A nanobody against a helical, lysine-rich face of a peptidylprolyl isomerase

The surface in question is built from helices and offers a mixed chemistry: several lysines, one prominent glutamate, a pair of tyrosines, and small patches of threonine and isoleucine. It belongs to a peptidylprolyl isomerase from Bacteroidota, and the chain used here may be only one domain of the protein. The binder is a nanobody, a single antibody domain that reaches its target mainly through three loops, CDR1 to CDR3. Both chains are numbered sequentially from their first residue.

Target sequence: MKKTINTLVLIILISFSSKAQNNYQIKRATTFSEYATNQLELTKADKKFLYDTYLAKFVAQREKIHGKDLSDEEKKQVYKASKNELIKTLNTRFSNEKSRAIMAAVKEIRDK
Starting nanobody: EVQLVESGGGLVQAGGSLRLSCVASGITISGSALAWYRQPPGNERDWVATINDYDTLYADSVKGRFTVSRDNAKNTLYLQMNSLEPEDTATYYCWDFSSGIWGQGTLVTVSS

A model of the two together, with the target as the first chain:
């Protein structure tokens, strides 16, 4: 039940993200999935997985932070949890080594 | 190797329409993520629209008036611009997410 509720909330958030307010998250997910796929020569199916994964991550982060009165420490905890969830999700499809390479590629384009 | 060439800009009266083209080489438009940006005179580049394999997104200021499409046979991205307003005056650029390459731009001037 709790796991099913979390999955439904994620699906609902992605569905509602079709509005203009999620344009930023979709652009970032596009940038990261396209860049990582190109750098690591991943498949079309891998690209879709990365797009969906990063989009869900950015939408969830925005929901937890935007319009909230969070301290710097509270924001750090949201980002830490988000990163931990990301590596878990990537590891469902990729080896840990490849997942870390994907995250490194994303960090490279993010820091530009 | 990747090149993007925009065309179709010009002078048009408010309420009019234009179709911009972005011809690509070095990439295949099908399966690529691409964006339209514009730079009003004396201002920063603003995002206009994004198309990838899963979603098409528009800035609020152009939603309902602009449409992005692709012609895979001609390896060309289009921006159909309807109901043009003077505020749409800008140099319009296409951009490829994977390579980070910009086109040279095409000027659109919308007069009152």
């Amino acid at each position: 039940m709790k796991k099913t509720i979390n999955t439904l909330v994620l699906i609902i958030l992605i569905s509602f993200s079709s509005k203009a307010q999620n344009n930023y998250q979709i652009k970032r997910a596009t940038t990261f999935s396209e860049y990582a796929t190109n750098q690591l020569e991943l498949t079309k199916a891998d690209k879709k997985f990365l797009y969906d994964t990063y989009l869900a991550k950015f939408v969830a982060q925005r929901e937890k932070i935007h319009g909230k009165d969070l301290s710097d420490e509270e924001k750090k905890q949201v980002y830490k949890a988000s990163k931990n969830e990301l590596i878990k999700t990537l590891n469902t499809r990729f080896s840990n080594e490849k997942s870390r390479a994907i995250m490194a590629a994303v960090k490279e384009i993010r820091d530009k | 190797e990747v090149q993007l060439v925009e065309s179709g800009g010009g002078l048009v009266q408010a309420g009019g329409s234009l179709r911009l083209s972005c011809v690509a080489s070095g990439i295949t438009i099908s399966g690529s993520a691409l964006a339209w940006y514009r730079q009003p005179p004396g201002n920063e580049r603003d995002w206009v629209a994004t198309i990838n394999d899963y979603d098409t997104l528009y800035a609020d200021s152009v939603k309902g008036r602009f449409t992005v499409s692709r012609d895979n046979a001609k390896n060309t991205l289009y921006l159909q611009m309807n109901s043009l307003e003077p505020e749409d005056t800008a140099t319009y650029y296409c951009w490829d997410f994977s390579s980070g390459i910009w086109g040279q731009g095409t000027l659109v001037t919308v007069s009152s």

Everything below, shapes and binding outcomes alike, is computed; nothing has been measured.

In the starting model, the binder's CDR2 does much of the work. Its Asp53 forms a salt bridge with target Lys47, Asn52 hydrogen-bonds to Thr30, and Asp55 hydrogen-bonds to Tyr51. Tyr54 lies against Lys48 and Tyr51, and its side chain also hydrogen-bonds to the backbone of Lys48. Leu57 covers Ile26, while the backbone of Tyr58 hydrogen-bonds to Asn23. From CDR1, Ala33 sits against Glu34 and the backbone of Gly31 bonds to Lys47. From CDR3, Phe97 rests on Thr30, Thr31 and Glu34. Framework Trp47 adds contact with Asn23 and Lys27.

1. How does predicted binding shift, if at all, with the Ala33→Phe + Leu57→Gln variant? It shifts downward, so the starting design remains the baseline. Ala33 had been tucked against target Glu34, and Leu57 against Ile26. The variant's placement is too uncertain to say what the new side chains touch. One plausible factor is that Gln57 offers a polar group to greasy Ile26, though the pair can't be separated.

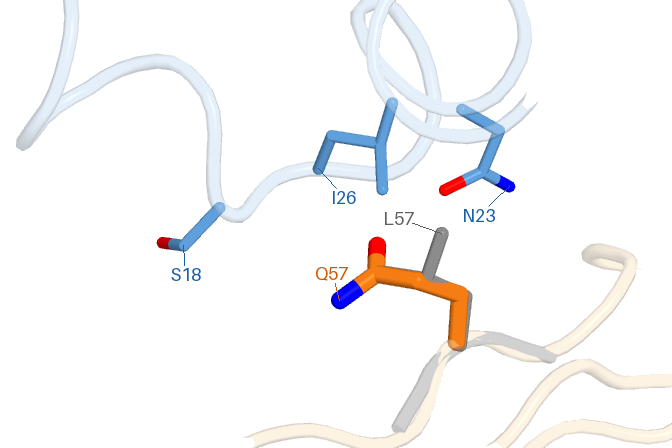
Leu57→Gln laid onto the earlier design's pose, with the old side chain in gray, the new one in orange, and target Ser18, Asn23 and Ile26 in blue. Dashes in these pictures mark polar contacts in a single prediction; a bond that most other predictions lack is treated as absent in the text.

2. Good or bad for predicted binding: Ala33→Asp + Asp53→Leu? Bad, by a large margin, and the baseline is unchanged. Asp53 had paired with target Lys47, and Leu53 has no charge with which to do so. Ala33 neighbored Glu34, where Asp33 would bring a second negative charge. That repulsion may contribute, but no reliable new contacts are available to confirm it.

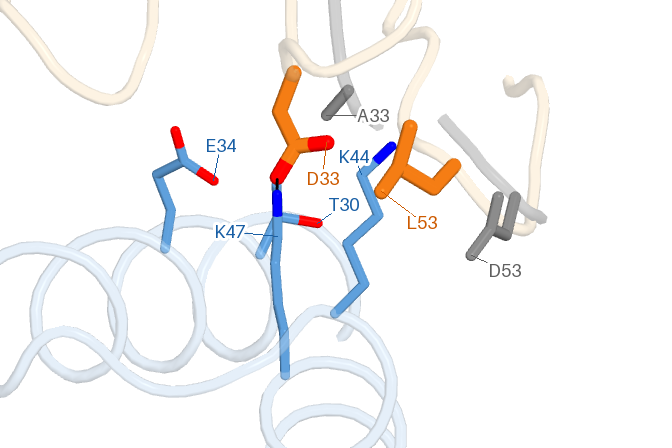
Ala33→Asp and Asp53→Leu beside target Thr30, Glu34, Lys44 and Lys47.

3. Is the Asp55→Gly + Tyr58→Trp variant predicted to bind worse than the baseline? Yes, far worse, so it is not carried forward. Asp55 had hydrogen-bonded to target Tyr51, and glycine has no side chain to replace that bond; this is a likely part of the loss. Tyr58 had met Asn23 through its backbone, so the effect of Trp58 is harder to read, and the model doesn't place it dependably.

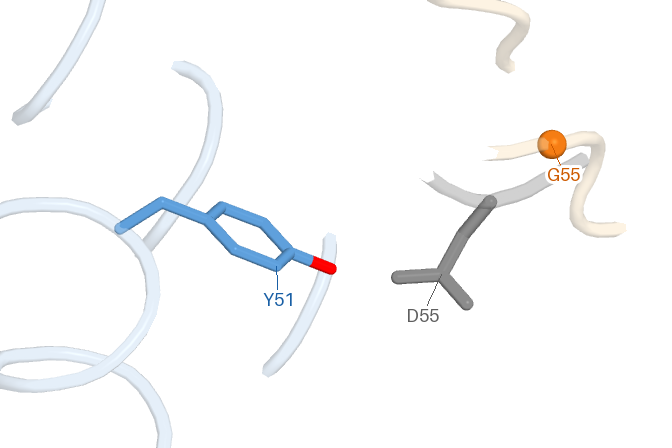
Asp55→Gly laid onto the earlier design's pose, near target Tyr51.

4. Does Tyr54→Trp + Phe97→Leu raise predicted binding? It doesn't; it lowers it, and the baseline stays. Tyr54 had contacted target Lys48 and Tyr51, and Phe97 had covered Thr30, Thr31 and Glu34. Leu97 is still greasy but lacks an aromatic ring, which may matter on that surface. Trp54 changes at the same time, and with no trustworthy view of the new contacts, the blame can't be divided.

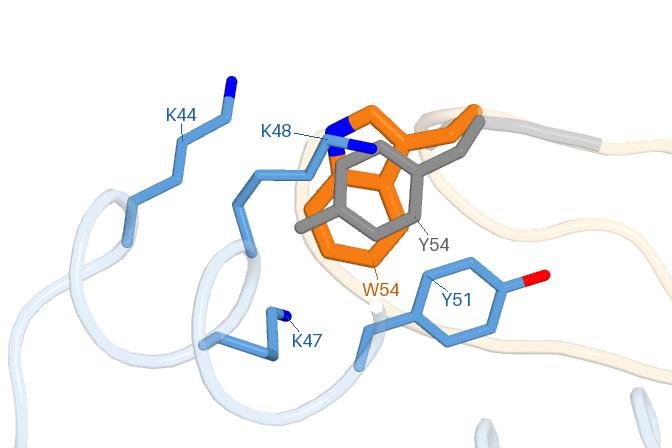
Tyr54→Trp beside target Lys44, Lys47, Lys48 and Tyr51.

5. Would the Ala33→Ser + Tyr54→Arg variant be preferred over the baseline for engaging the target? No, the baseline is predicted to bind far better and is kept. Ser33 is a small change next to target Glu34. Arg54 is a bigger one: it replaces an aromatic ring with a positive charge beside Lys48, with Lys47 also nearby. Repulsion between like charges is a reasonable inference, although the variant's own contacts remain unresolved.

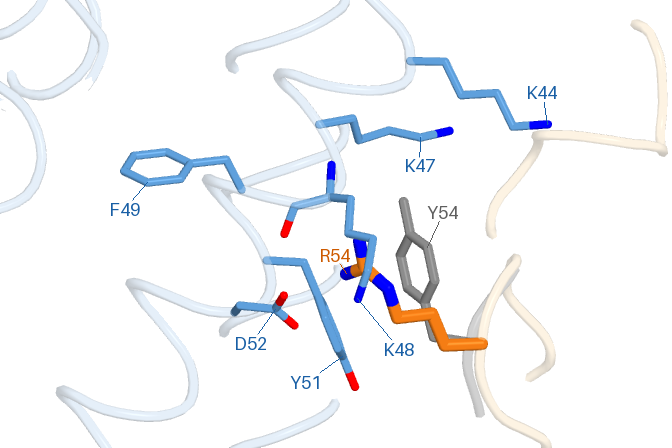
Tyr54→Arg laid onto the earlier design's pose, with target Lys44, Lys47, Lys48, Phe49, Tyr51 and Asp52.

6. What does Thr50→Arg + Tyr54→Met do to predicted binding? It weakens it greatly, leaving the baseline in place. Thr50 had made only slight contact with target Lys27, and Arg50 would put another positive charge there. Met54 gives up both the ring that lay on Lys48 and Tyr51 and the hydroxyl needed for Tyr54's side-chain bond to the Lys48 backbone. That lost chemistry may explain part of the drop, but the two substitutions came together.

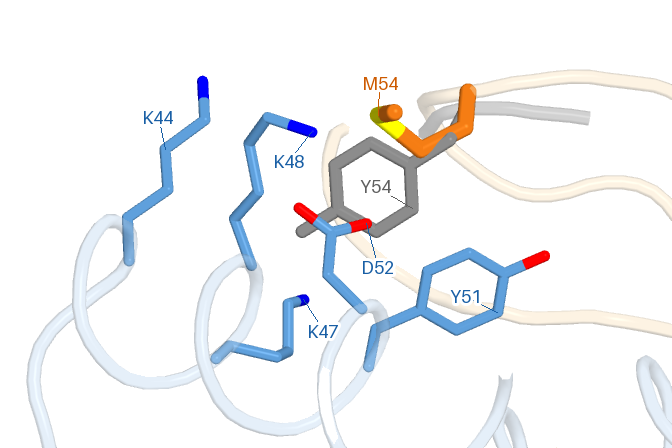
Tyr54→Met laid onto the earlier design's pose, near target Lys44, Lys47, Lys48, Tyr51 and Asp52.

7. How does predicted binding shift, if at all, with the Asp53→Phe + Tyr54→Asp variant? It shifts sharply downward, and the baseline holds. Phe53 can't keep the salt bridge that Asp53 made with target Lys47. Asp54 does bring a negative charge close to Lys48, but at the cost of Tyr54's aromatic surface. Perhaps charge attraction alone can't repay that cost; the new arrangement is too uncertain to show it.

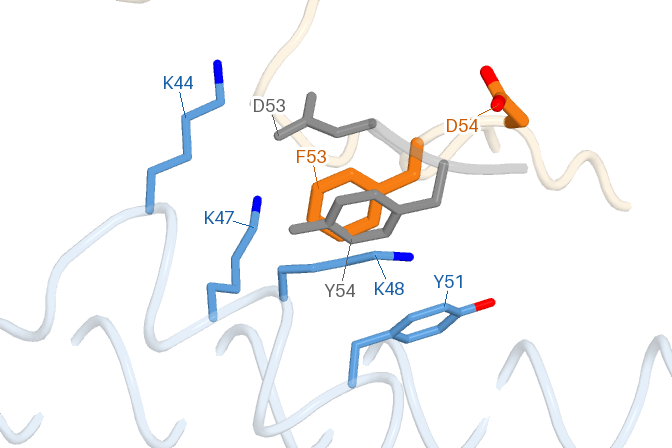
Asp53→Phe and Tyr54→Asp beside target Lys44, Lys47, Lys48 and Tyr51.

8. Good or bad for predicted binding: Phe97→Lys? Bad, and severely so; the baseline is retained. This substitution stands alone, so the predicted loss belongs to position 97. Phe97 had spread over target Thr30, Thr31 and Glu34. Lys97 could in principle attract Glu34, but it has no ring, and the loss of aromatic surface probably outweighs any such gain. Its actual contacts can't be read with confidence.

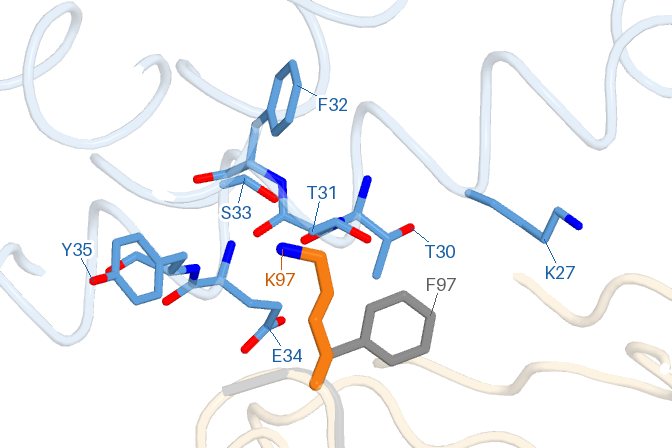
Phe97→Lys laid onto the earlier design's pose, with target Lys27, Thr30, Thr31, Phe32, Ser33, Glu34 and Tyr35.

9. Is the Asp53→Val + Tyr54→Arg variant predicted to bind worse than the baseline? Yes, far worse, and it is set aside. Val53 removes the negative partner of target Lys47, while Arg54 adds a positive charge where Tyr54 had contacted Lys48 and Tyr51. Together they make this part of the binder more positive against a lysine-rich surface, a likely source of trouble, even though the resulting contacts are not resolved.

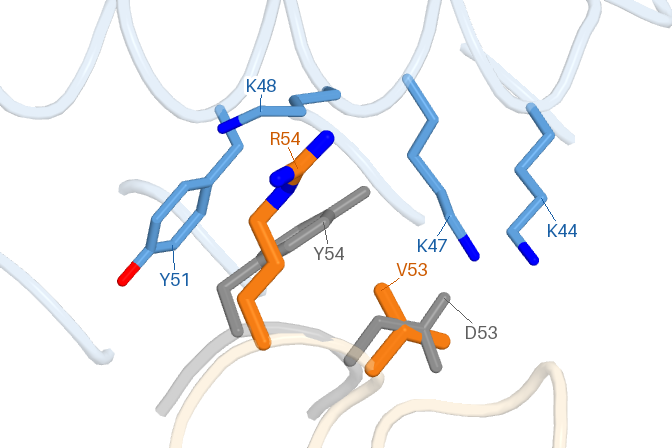
Tyr54→Arg and Asp53→Val laid onto the earlier design's pose, near target Lys44, Lys47, Lys48 and Tyr51.

10. Does Gly31→Glu + Phe97→Tyr raise predicted binding? It does, and this variant becomes the new baseline. Tyr97 keeps Phe97's contacts with target Thr30, Thr31 and Glu34. At position 31, the backbone bond to Lys47 gives way to a slight touch from Glu31. The listed contacts therefore don't explain the gain. Glu31's negative charge near Lys47 may help, but neither substitution was tested alone.

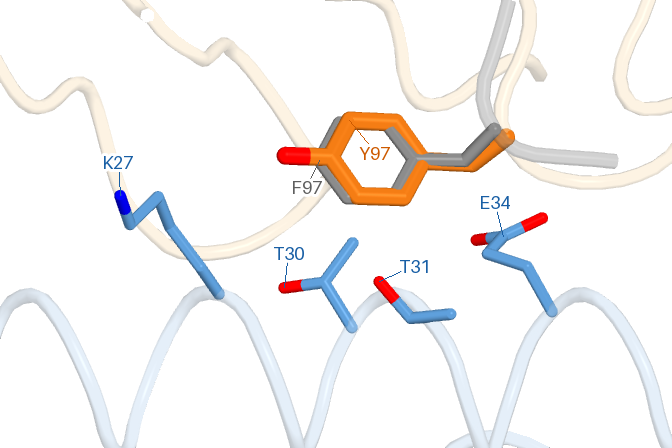
Phe97→Tyr beside target Lys27, Thr30, Thr31 and Glu34.

11. Would the Tyr54→Phe + Tyr97→Trp variant be preferred over the new baseline for engaging the target? No, the baseline is predicted to bind far better and stays. Phe54 keeps a ring for target Lys48 and Tyr51 but loses the hydroxyl. Trp97 is larger than the Tyr97 that lay on Thr30, Thr31 and Glu34, and that extra bulk may not fit. The poorly defined placement leaves this a guess.

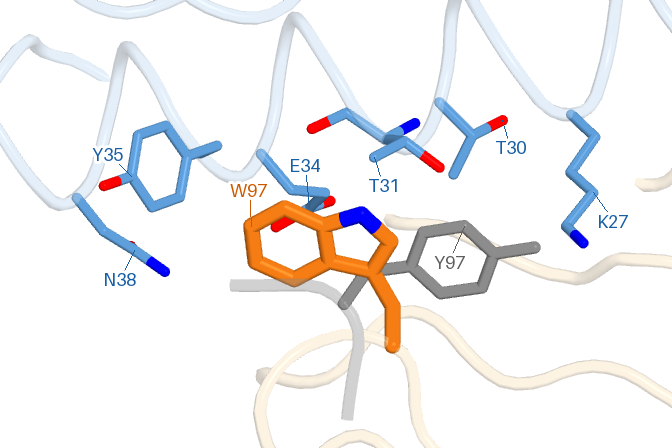
Tyr97→Trp beside target Lys27, Thr30, Thr31, Glu34, Tyr35 and Asn38.

12. What does Gly100→Gln do to predicted binding? It strengthens it, and the variant is carried forward as the baseline. Gly100 had no steady contact with the target. Gln100 now lies against target Tyr35 and Ile109. As the only substitution, it can take the credit for the predicted gain, most simply because a longer side chain reaches surface that glycine left uncovered.

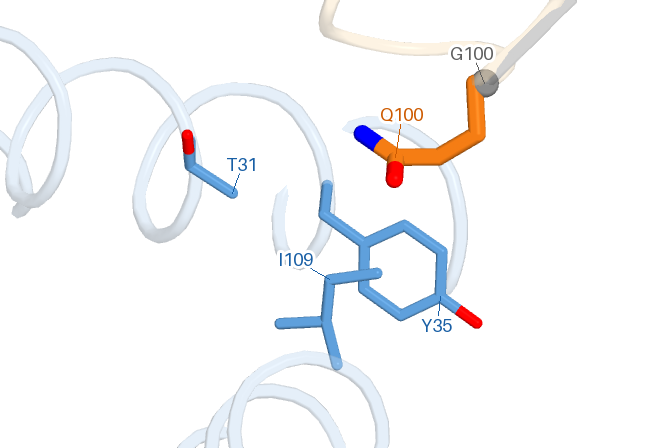
Gly100→Gln beside target Thr31, Tyr35 and Ile109.

13. How does predicted binding shift, if at all, with the Tyr54→Pro + Ser99→Leu variant? It shifts steeply downward, so the baseline remains. Pro54 lacks the aromatic ring that Tyr54 had set on target Lys48 and Tyr51, which is a plausible reason for the loss. Ser99 had only grazed Asn38, where Leu99 is greasier and larger. No dependable new contacts help to separate the two.

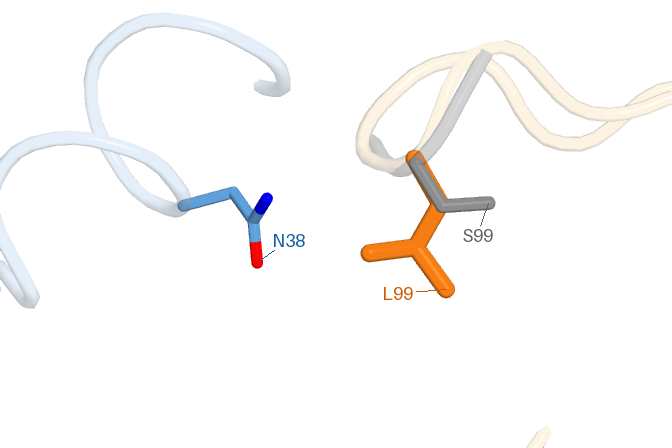
Ser99→Leu laid onto the earlier design's pose, near target Asn38.

14. Good or bad for predicted binding: Thr50→Arg + Tyr58→Leu? Bad, again by a wide margin, and the baseline is kept. Thr50 had lightly touched target Lys27, and Tyr58 had lightly touched Asn23. Arg50 would set a positive charge near that lysine, so repulsion may be involved. The share due to Leu58 is unknown, since the variant's pose is not settled.

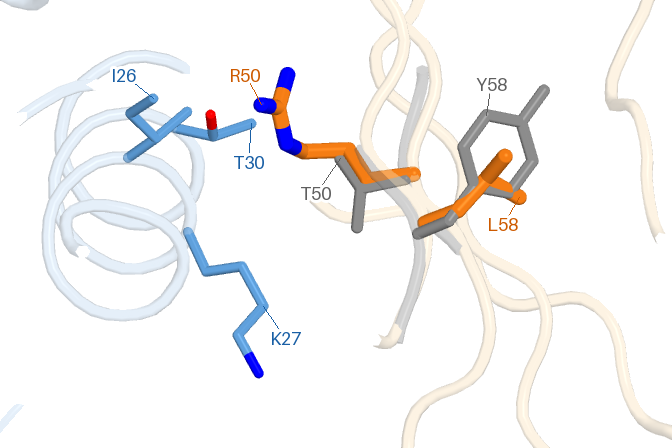
Thr50→Arg and Tyr58→Leu laid onto the earlier design's pose, with target Ile26, Lys27 and Thr30.

15. Is the Tyr54→Lys variant predicted to bind worse than the baseline? Yes, far worse, and the baseline is unchanged. With nothing else altered, the loss can be assigned to position 54. Tyr54 had rested on target Lys48 and Tyr51; Lys54 swaps the ring for a positive charge beside Lys48. Lost aromatic contact and like-charge repulsion probably both count, though the new contacts can't be seen reliably.

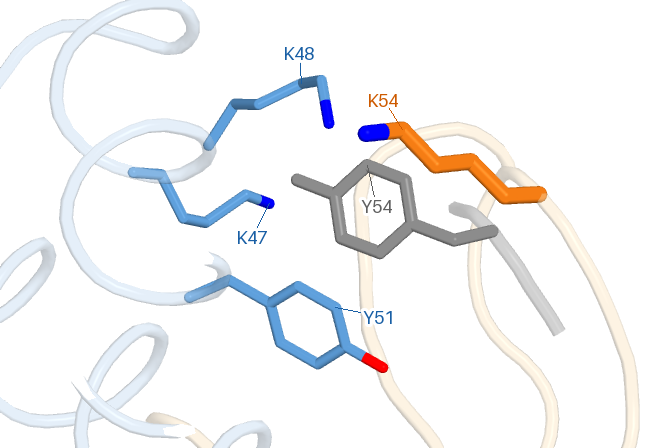
Tyr54→Lys laid onto the earlier design's pose, beside target Lys47, Lys48 and Tyr51.

16. Does Asp53→Ser + Leu57→Ala raise predicted binding? It does, and the variant is carried forward. Ser53 gives up the salt bridge with target Lys47 and makes no steady contact, but it also removes a negative charge from near Glu34, which may offset the loss. Ala57 still meets Ile26 and now Asn23. Elsewhere, Thr50 gains contact with Thr30 and Asp55 with Ile26, while Glu31's backbone bond to Lys47 and Ser98's contacts with Glu34 and Asn38 disappear. The pair shares the credit.

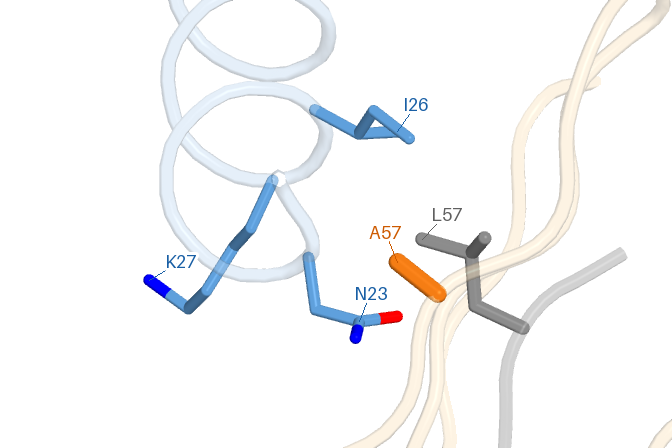
Leu57→Ala beside target Asn23, Ile26 and Lys27.

This last variant is the overall best, predicted to bind far better than the starting nanobody. It carries Gly31→Glu, Asp53→Ser, Leu57→Ala, Phe97→Tyr and Gly100→Gln.

Final nanobody: EVQLVESGGGLVQAGGSLRLSCVASGITISESALAWYRQPPGNERDWVATINSYDTAYADSVKGRFTVSRDNAKNTLYLQMNSLEPEDTATYYCWDYSSQIWGQGTLVTVSS

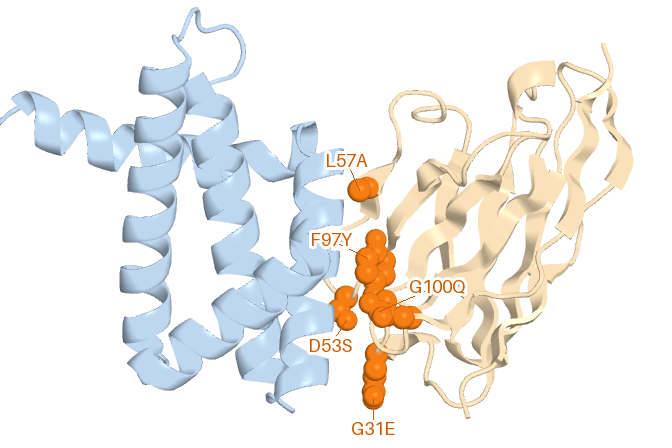
The whole final complex, with the target in pale blue, the binder in pale orange, and the side chains that differ from the start as orange spheres.

What does this target want from a binder? The predictions favor an aromatic side chain at binder position 54, set against target Lys48 and Tyr51. Tyrosine is the safest choice: lysine alone is predicted to be very damaging, and every other replacement appeared in a losing pair. Position 97 also favors a ring over Thr30, Thr31 and Glu34. Phenylalanine and tyrosine both suit the modelled contact, lysine does not, and leucine and tryptophan remain doubtful because they were tested in pairs.

At position 100, a side chain long enough to reach Tyr35 is favored, and glutamine is the clearest single gain. Position 57 appears to accept a small, nonpolar alanine near Asn23 and Ile26. Position 53 can apparently lose its salt bridge when serine arrives together with that alanine; bulkier nonpolar residues there only appeared in losing pairs.

The predictions also favor keeping Asn52 for Thr30, Asp55 for Tyr51 and Ile26, and small Ala33 beside Glu34. Above all, they advise against adding positive charge near the target's lysines: at position 54 the evidence is direct, while at position 50 arginine failed twice, each time with a partner.